The target is an HTH arsR-type domain-containing protein.

Target sequence: MTTLQNKKEMNQIPEADVELLKIMAHPVRLQIVKELNHHRICNVTQLTDILKIPQSTVSQHLSKMRGKILRSERRGLEMYYHIENFKACQIVSVLGL

Starting binder sequence: GKKERKRIAKGYKKELRRVERASEKNERASRRANRRFKRQRKRLIAAGASAAALARNLAAHLKVQKKFHNKRVKYIREDDRLINIINDLLQ

In silico complex, binder last:
Amino acid sequence: MTTLQNKKEMNQIPEADVELLKIMAHPVRLQIVKELNHHRICNVTQLTDILKIPQSTVSQHLSKMRGKILRSERRGLEMYYHIENFKACQIVSVLGL
Amino acid sequence: GKKERKRIAKGYKKELRRVERASEKNERASRRANRRFKRQRKRLIAAGASAAALARNLAAHLKVQKKFHNKRVKYIREDDRLINIINDLLQ
Repeated sequence: MTTLQNKKEMNQIPEADVELLKIMAHPVRLQIVKELNHHRICNVTQLTDILKIPQSTVSQHLSKMRGKILRSERRGLEMYYHIENFKACQIVSVLGL
Repeated sequence: GKKERKRIAKGYKKELRRVERASEKNERASRRANRRFKRQRKRLIAAGASAAALARNLAAHLKVQKKFHNKRVKYIREDDRLINIINDLLQ
């Protein structure tokens, strides 16, 4: 009974939640979530200016987060990013960030 | 023609300003709720509140913040739509 209950509980852990935690486990990606939670929406130039790190590095991290945590949309010549997955906001809040 | 497209775009710009004002109102409400939560939690901790009471306080707060988040995303998507319509008209 206990062994079967443990397997059932393990099998019910959503793969998407595991992936979310894997993606968030990086200082830059946590900072991106923090800034987008505060600013609501940013383009790549704005995030680069806020984070003070190379644009190519910001773009790499945004690419890893897109479709899992962030949504992007083109507005004219710029790509804009916002948090779509509220669980990312909840995690940042629990961590006190 | 071009003159008609500019007139129609002006109407969409007016709607965009309305959406942005609604969005700012939503953001202010979220910030007020955050401040209220921080005060409530500080009082509960100082009063020696049970783990169950602290859990209920956090759960209620997260439920409220999820509603503000859903509106935030809705207004962002409305902005996306309106901005692209305006750009297409003024192209």

All structures and binding effects described here are computed estimates, and it would take experiments to confirm them.

The first mutant carries p.Arg77Lys, in the binder's second helix, and predicted affinity falls relative to the starting design, our initial baseline. Arg77 forms a salt bridge with target Glu84 while sitting near the positive charge of target Arg71. Lysine keeps that unfavorable neighbor but loses the bridge, perhaps because it has a shorter reach. The baseline stays as it is.

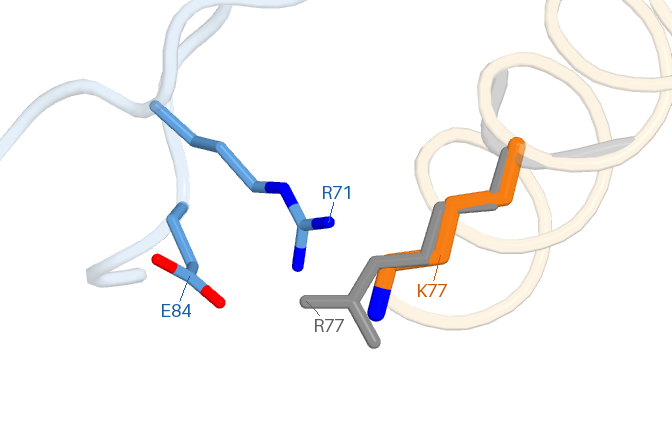
The p.Arg77Lys edit, with the old side chain in gray, the new one in orange, and target Arg71 and Glu84 in blue. The close-ups each come from a single predicted structure, whose polar contacts are dashed; the discussion ignores those that don't recur across predictions.

On the same helix, p.His69Trp is predicted to be harmful. His69 rests against target Ile83 and Phe86 and hydrogen-bonds to the backbone of target Glu84. Tryptophan spreads across all of these and reaches target Cys89, but the hydrogen bond disappears. The broader contact apparently does not make up for that polar anchor, so histidine stays.

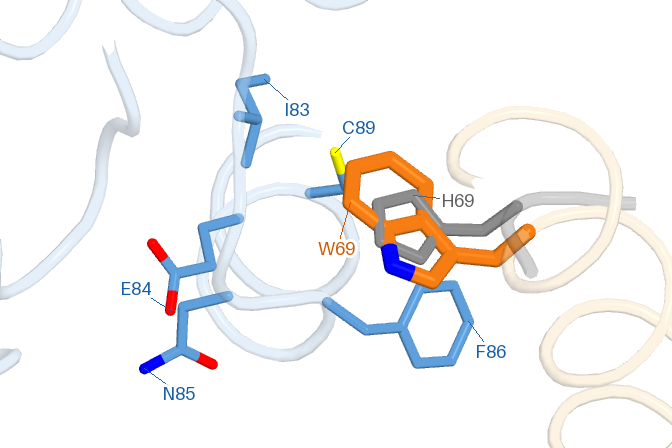
The p.His69Trp edit beside target Ile83, Glu84, Phe86 and Cys89.

In the binder's first helix, p.Glu27Asp brings a large predicted loss. Glu27 lies against target Arg40, and with aspartate the binder can no longer be placed reliably on the target. Both side chains are negative, which suggests that the extra methylene of glutamate matters for reaching the arginine.

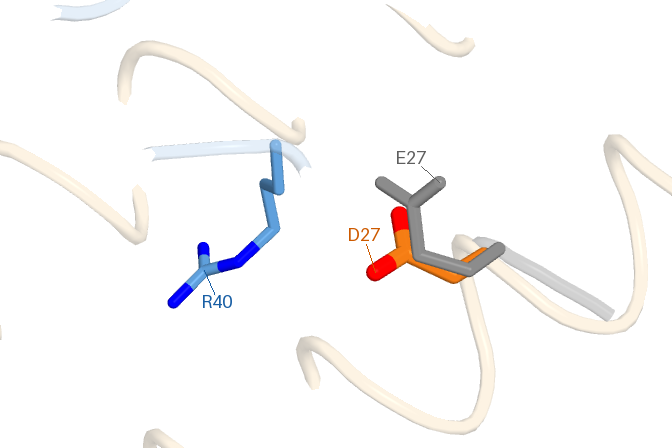
The p.Glu27Asp edit with target Arg40.

The p.Arg77Pro mutant ranks far lower than the baseline. Proline cannot supply the salt bridge to target Glu84, and the modelled complex is too uncertain to read new contacts from. Proline also lacks the backbone hydrogen that helps hold a helix together, so distortion of the second helix may be why it fares worse than lysine.

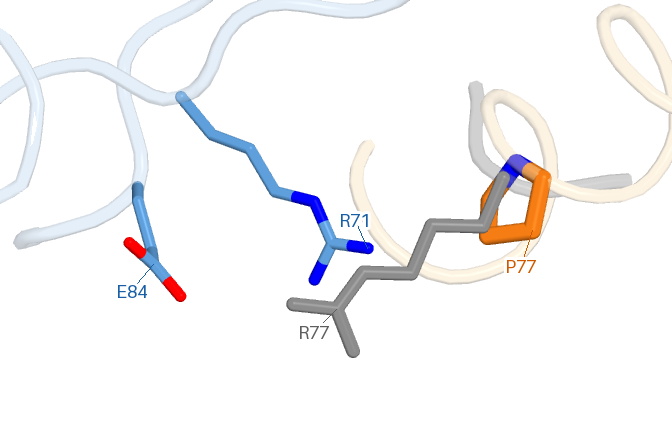
The p.Arg77Pro edit near target Arg71 and Glu84.

With p.Ile76Val, predicted affinity falls sharply. Binder Ile76 nestles against target Arg40 and His82, while its backbone hydrogen-bonds to target Arg75. Valine is only one carbon smaller, yet no dependable binding arrangement emerges. That carbon may be needed to fill the space between the second helix and the target.

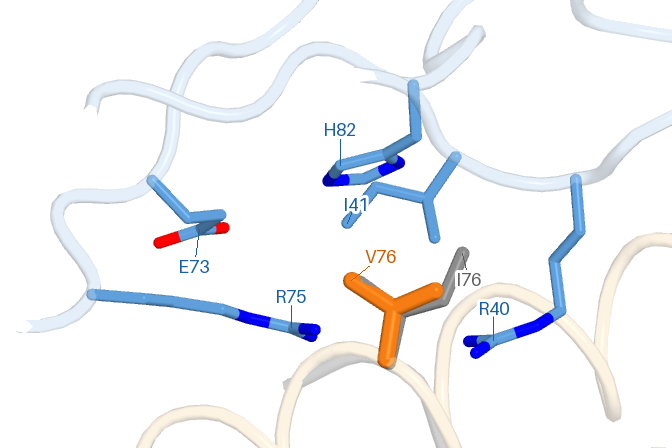
The p.Ile76Val edit among target Arg40, Ile41, Arg75 and His82.

One helical turn back, p.Arg72Gln underperforms badly in silico. Arg72 hydrogen-bonds to the backbone of target Asn37 and runs alongside target Arg40. With glutamine, the binder's placement becomes uncertain. Glutamine can also donate hydrogen bonds, but it is uncharged and may be too short to span this gap.

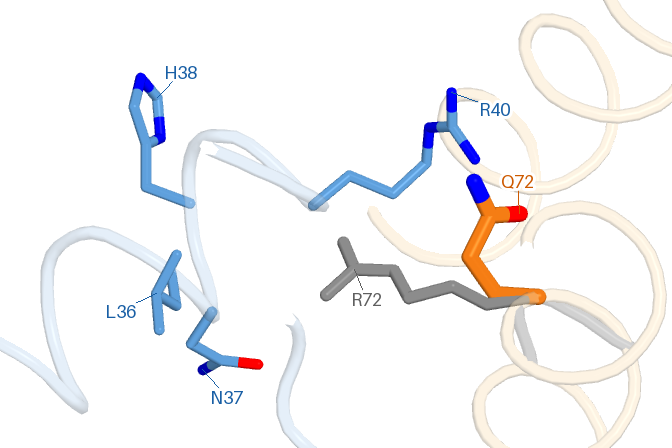
The p.Arg72Gln mutant overlaid on the baseline's pose, with target Asn37, His38 and Arg40.

Earlier in the second helix, p.Leu62Ile gives a predicted gain. Leucine and isoleucine both only graze target Phe86 and Gln90, so the contacts do not explain why moving the branch of this hydrophobic side chain helps. Ile62 is carried forward in the new baseline.

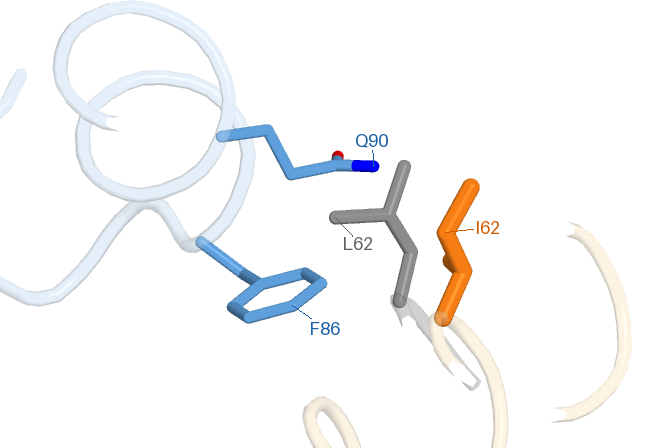
The p.Leu62Ile edit beside target Phe86 and Gln90.

Against that baseline, p.His69Arg is predicted to be very harmful. A long, charged chain replaces the ring that meets target Ile83 and Phe86 and bonds to the backbone of target Glu84, and the prediction does not settle on a trustworthy complex. Together with the tryptophan result, this points to a site suited to a compact polar ring.

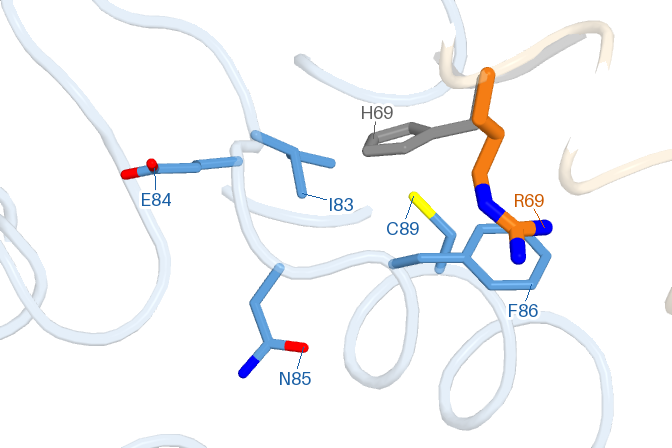
The p.His69Arg mutant overlaid on the baseline's pose, with target Ile83, Glu84 and Phe86.

The p.Val73Ser mutant ranks lower. Val73, on the second helix, brushes target His82 and Ile83, whereas serine keeps only the light contact with target Ile83. Binder Arg77 also loses contact with target Arg71, giving up packing along with a like-charge pairing. The smaller side chain may leave this stretch less well supported, and valine is retained.

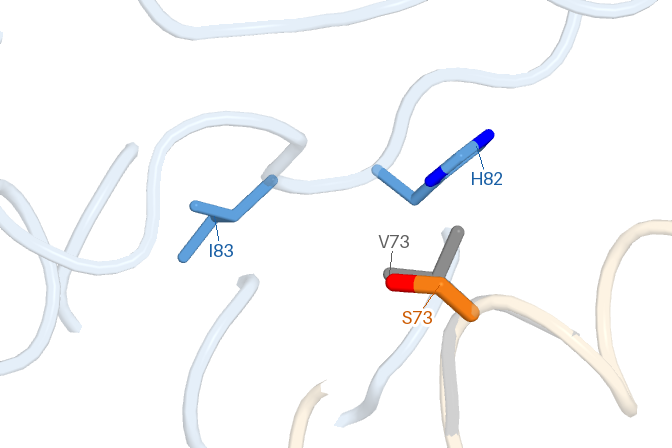
The p.Val73Ser edit with target His82 and Ile83.

A large predicted loss follows p.Lys66Tyr. Lys66 leans on target Phe86 from the second helix, probably using the hydrocarbon part of its side chain. An aromatic ring might seem a natural partner for phenylalanine, but this mutant has no clear docking position. Tyrosine may be too broad or rigid for the space.

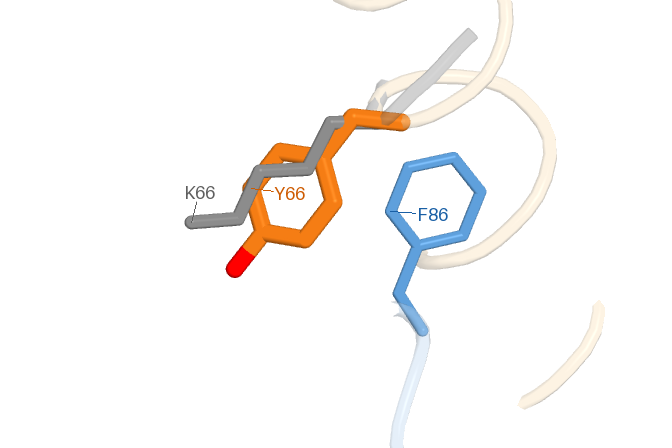
The p.Lys66Tyr edit next to target Phe86.

Predicted affinity rises with p.Asp79Glu. Asp79, on the second helix, forms a salt bridge with target Arg40. Glutamate preserves it and also pairs with target Arg75, so the added length seems to let the same negative charge serve both arginines. Glu79 joins Ile62 in the baseline.

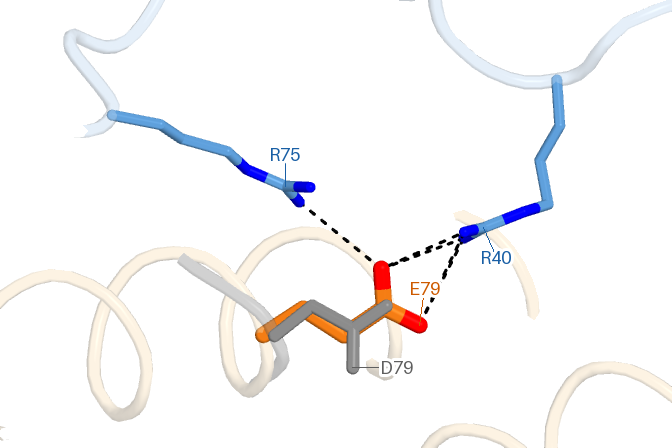
The p.Asp79Glu edit with target Arg40 and Arg75.

On the binder's first helix, p.Gln40Leu is predicted to be harmless, with no clear benefit. Neither side chain stays in contact with the target. A salt bridge appears elsewhere, between binder Asp80 and target Arg71, but the ranking hardly moves and the edit is not kept.

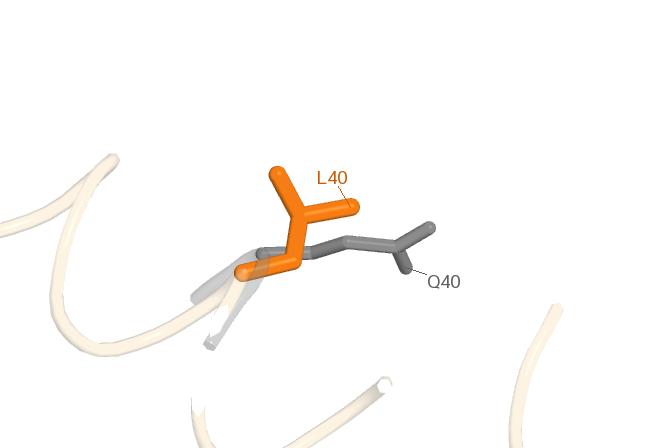
The p.Gln40Leu edit, with no target residue near enough to draw.

The p.Val73Asn mutant ranks about level with the baseline. Asparagine trades valine's glancing contacts for a hydrogen bond to the backbone of target Ile83. Elsewhere, binder Ser23 gains a hydrogen bond to target Arg40, and binder Asp80 a salt bridge to target Arg71. The cost of pulling polar groups out of water may offset these additions. Valine stays, but the tolerance for asparagine suggests that polarity alone does not account for serine's predicted loss.

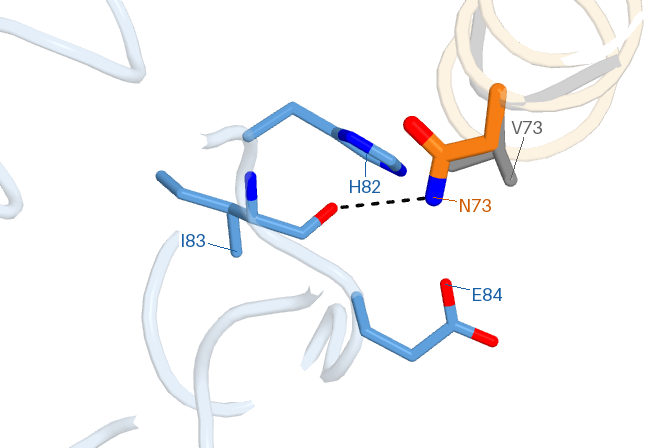
The p.Val73Asn edit beside target His82, Ile83 and Glu84.

With p.Ile76Lys, the design ranks far lower. In the current baseline, Ile76 fits against target Arg40, Ile41 and His82, with its backbone bonded to target Arg75. The lysine mutant yields no reliable complex, plausibly because it puts a positive charge into a snug site flanked by target arginines.

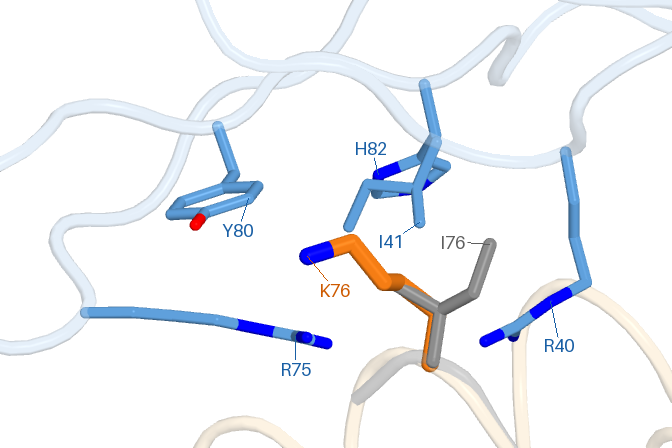
The p.Ile76Lys mutant overlaid on the baseline's pose, with target Arg40, Ile41, Arg75 and His82.

One turn further along, p.Asp80Ser is predicted to be helpful. Asp80 forms a salt bridge with target Arg75, but also presses against the negatively charged target Glu73. Neutral serine still touches Glu73 and hydrogen-bonds to Arg75, which probably relieves repulsion while preserving a useful link. In addition, binder Ser23 bonds to target Arg40, and binder Asn84 settles against target Arg74 and bonds to the backbone of target Gly76. Ser80 enters the baseline.

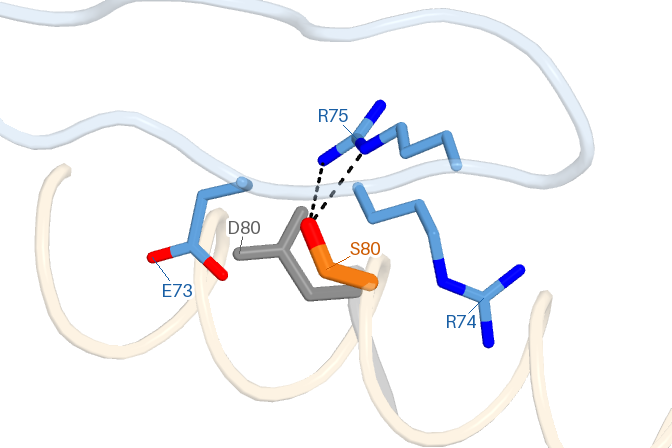
The p.Asp80Ser edit with target Glu73, Arg74 and Arg75.

Predicted affinity is essentially unchanged by p.Lys66Arg. Arginine lies against target Phe86 as lysine does, although binder Asn84 loses its packing with target Arg74. Given the tyrosine result, the position appears to prefer a long, flexible, positive side chain. The baseline keeps lysine.

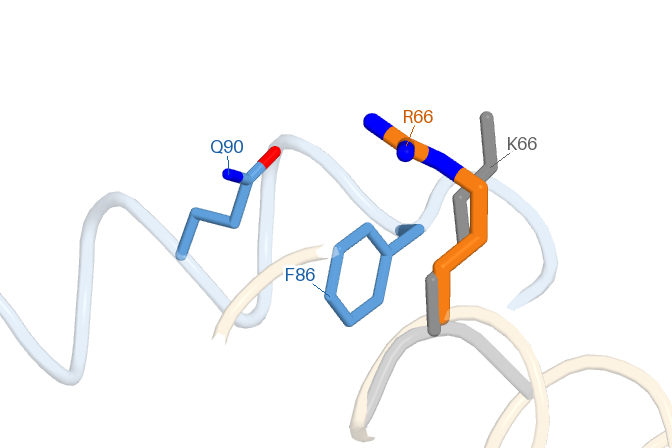
The p.Lys66Arg edit near target Phe86 and Gln90.

The p.Ile76Leu mutant roughly matches the baseline in silico. Leucine preserves the contacts with target Arg40, Ile41 and His82, as well as the backbone hydrogen bond to target Arg75. Binder Val73 now packs against target His82, and binder Arg77 and Ser80 gain interactions with target Glu73, without a net predicted benefit. Set beside valine and lysine, this suggests that sufficient hydrophobic bulk matters more than branching. Isoleucine remains.

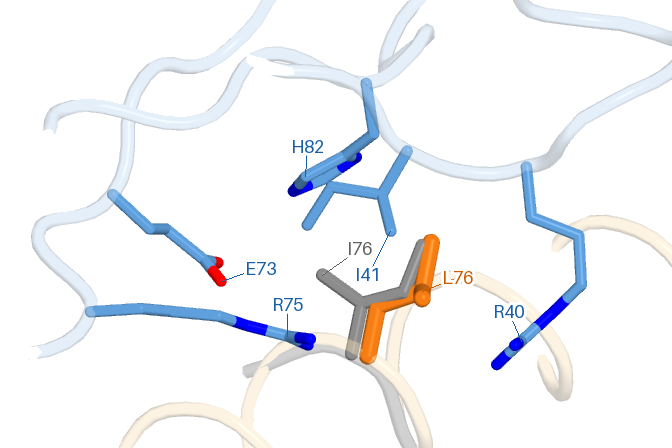
The p.Ile76Leu edit among target Arg40, Ile41, Glu73, Arg75 and His82.

In the first helix, p.Asn34Asp is predicted to be neutral. Neither residue makes lasting contact with the target, so the new negative charge presumably has no partner to act on. The edit is left out.

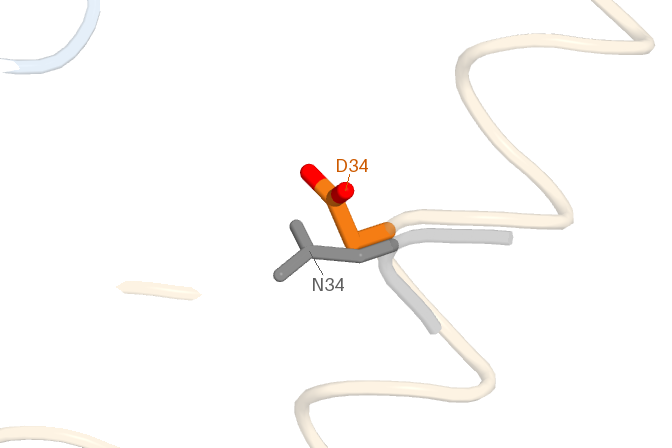
The p.Asn34Asp edit, with no target residue close enough to show.

The best design overall combines p.Leu62Ile, p.Asp79Glu and p.Asp80Ser. It ranks far higher than the starting design, and its interface is predicted with confidence.

Final binder sequence: GKKERKRIAKGYKKELRRVERASEKNERASRRANRRFKRQRKRLIAAGASAAALARNLAAHIKVQKKFHNKRVKYIREESRLINIINDLLQ

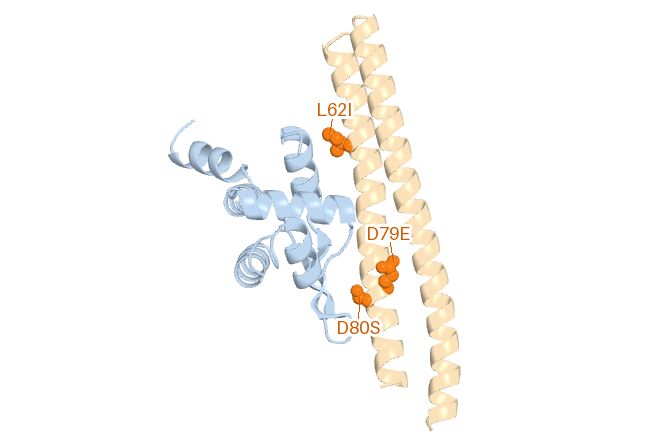
The whole final complex, with the target in pale blue, the binder in pale orange, and side chains that differ from the start as orange spheres.

Against this target, the predictions favor a binder whose second helix carries most of the interface. At one end, binder Gln65, Lys66 and His69 gather around target Phe86. Position 66 accepts lysine or arginine, position 69 does best with histidine and its hydrogen bond to the target backbone, and nearby position 62 prefers isoleucine to leucine. In the middle, the favored binder residues are an arginine at 72 to reach the backbone of target Asn37, valine or asparagine at 73, a hydrophobic isoleucine or leucine at 76, and arginine at 77.

Around target Arg40 and Arg75, the predictions reward reach and carefully placed charge. Glutamate outranks aspartate at binder positions 27 and 79, while neutral serine suits position 80, next to target Glu73. Binder Ser23, Ile83 and Asn84 add supporting contacts, though no mutant tests them. The changes to avoid are shorter side chains at binder positions 27, 72 and 76, tyrosine at 66, tryptophan or arginine at 69, serine at 73, a positive charge at 76, and lysine or especially proline at 77.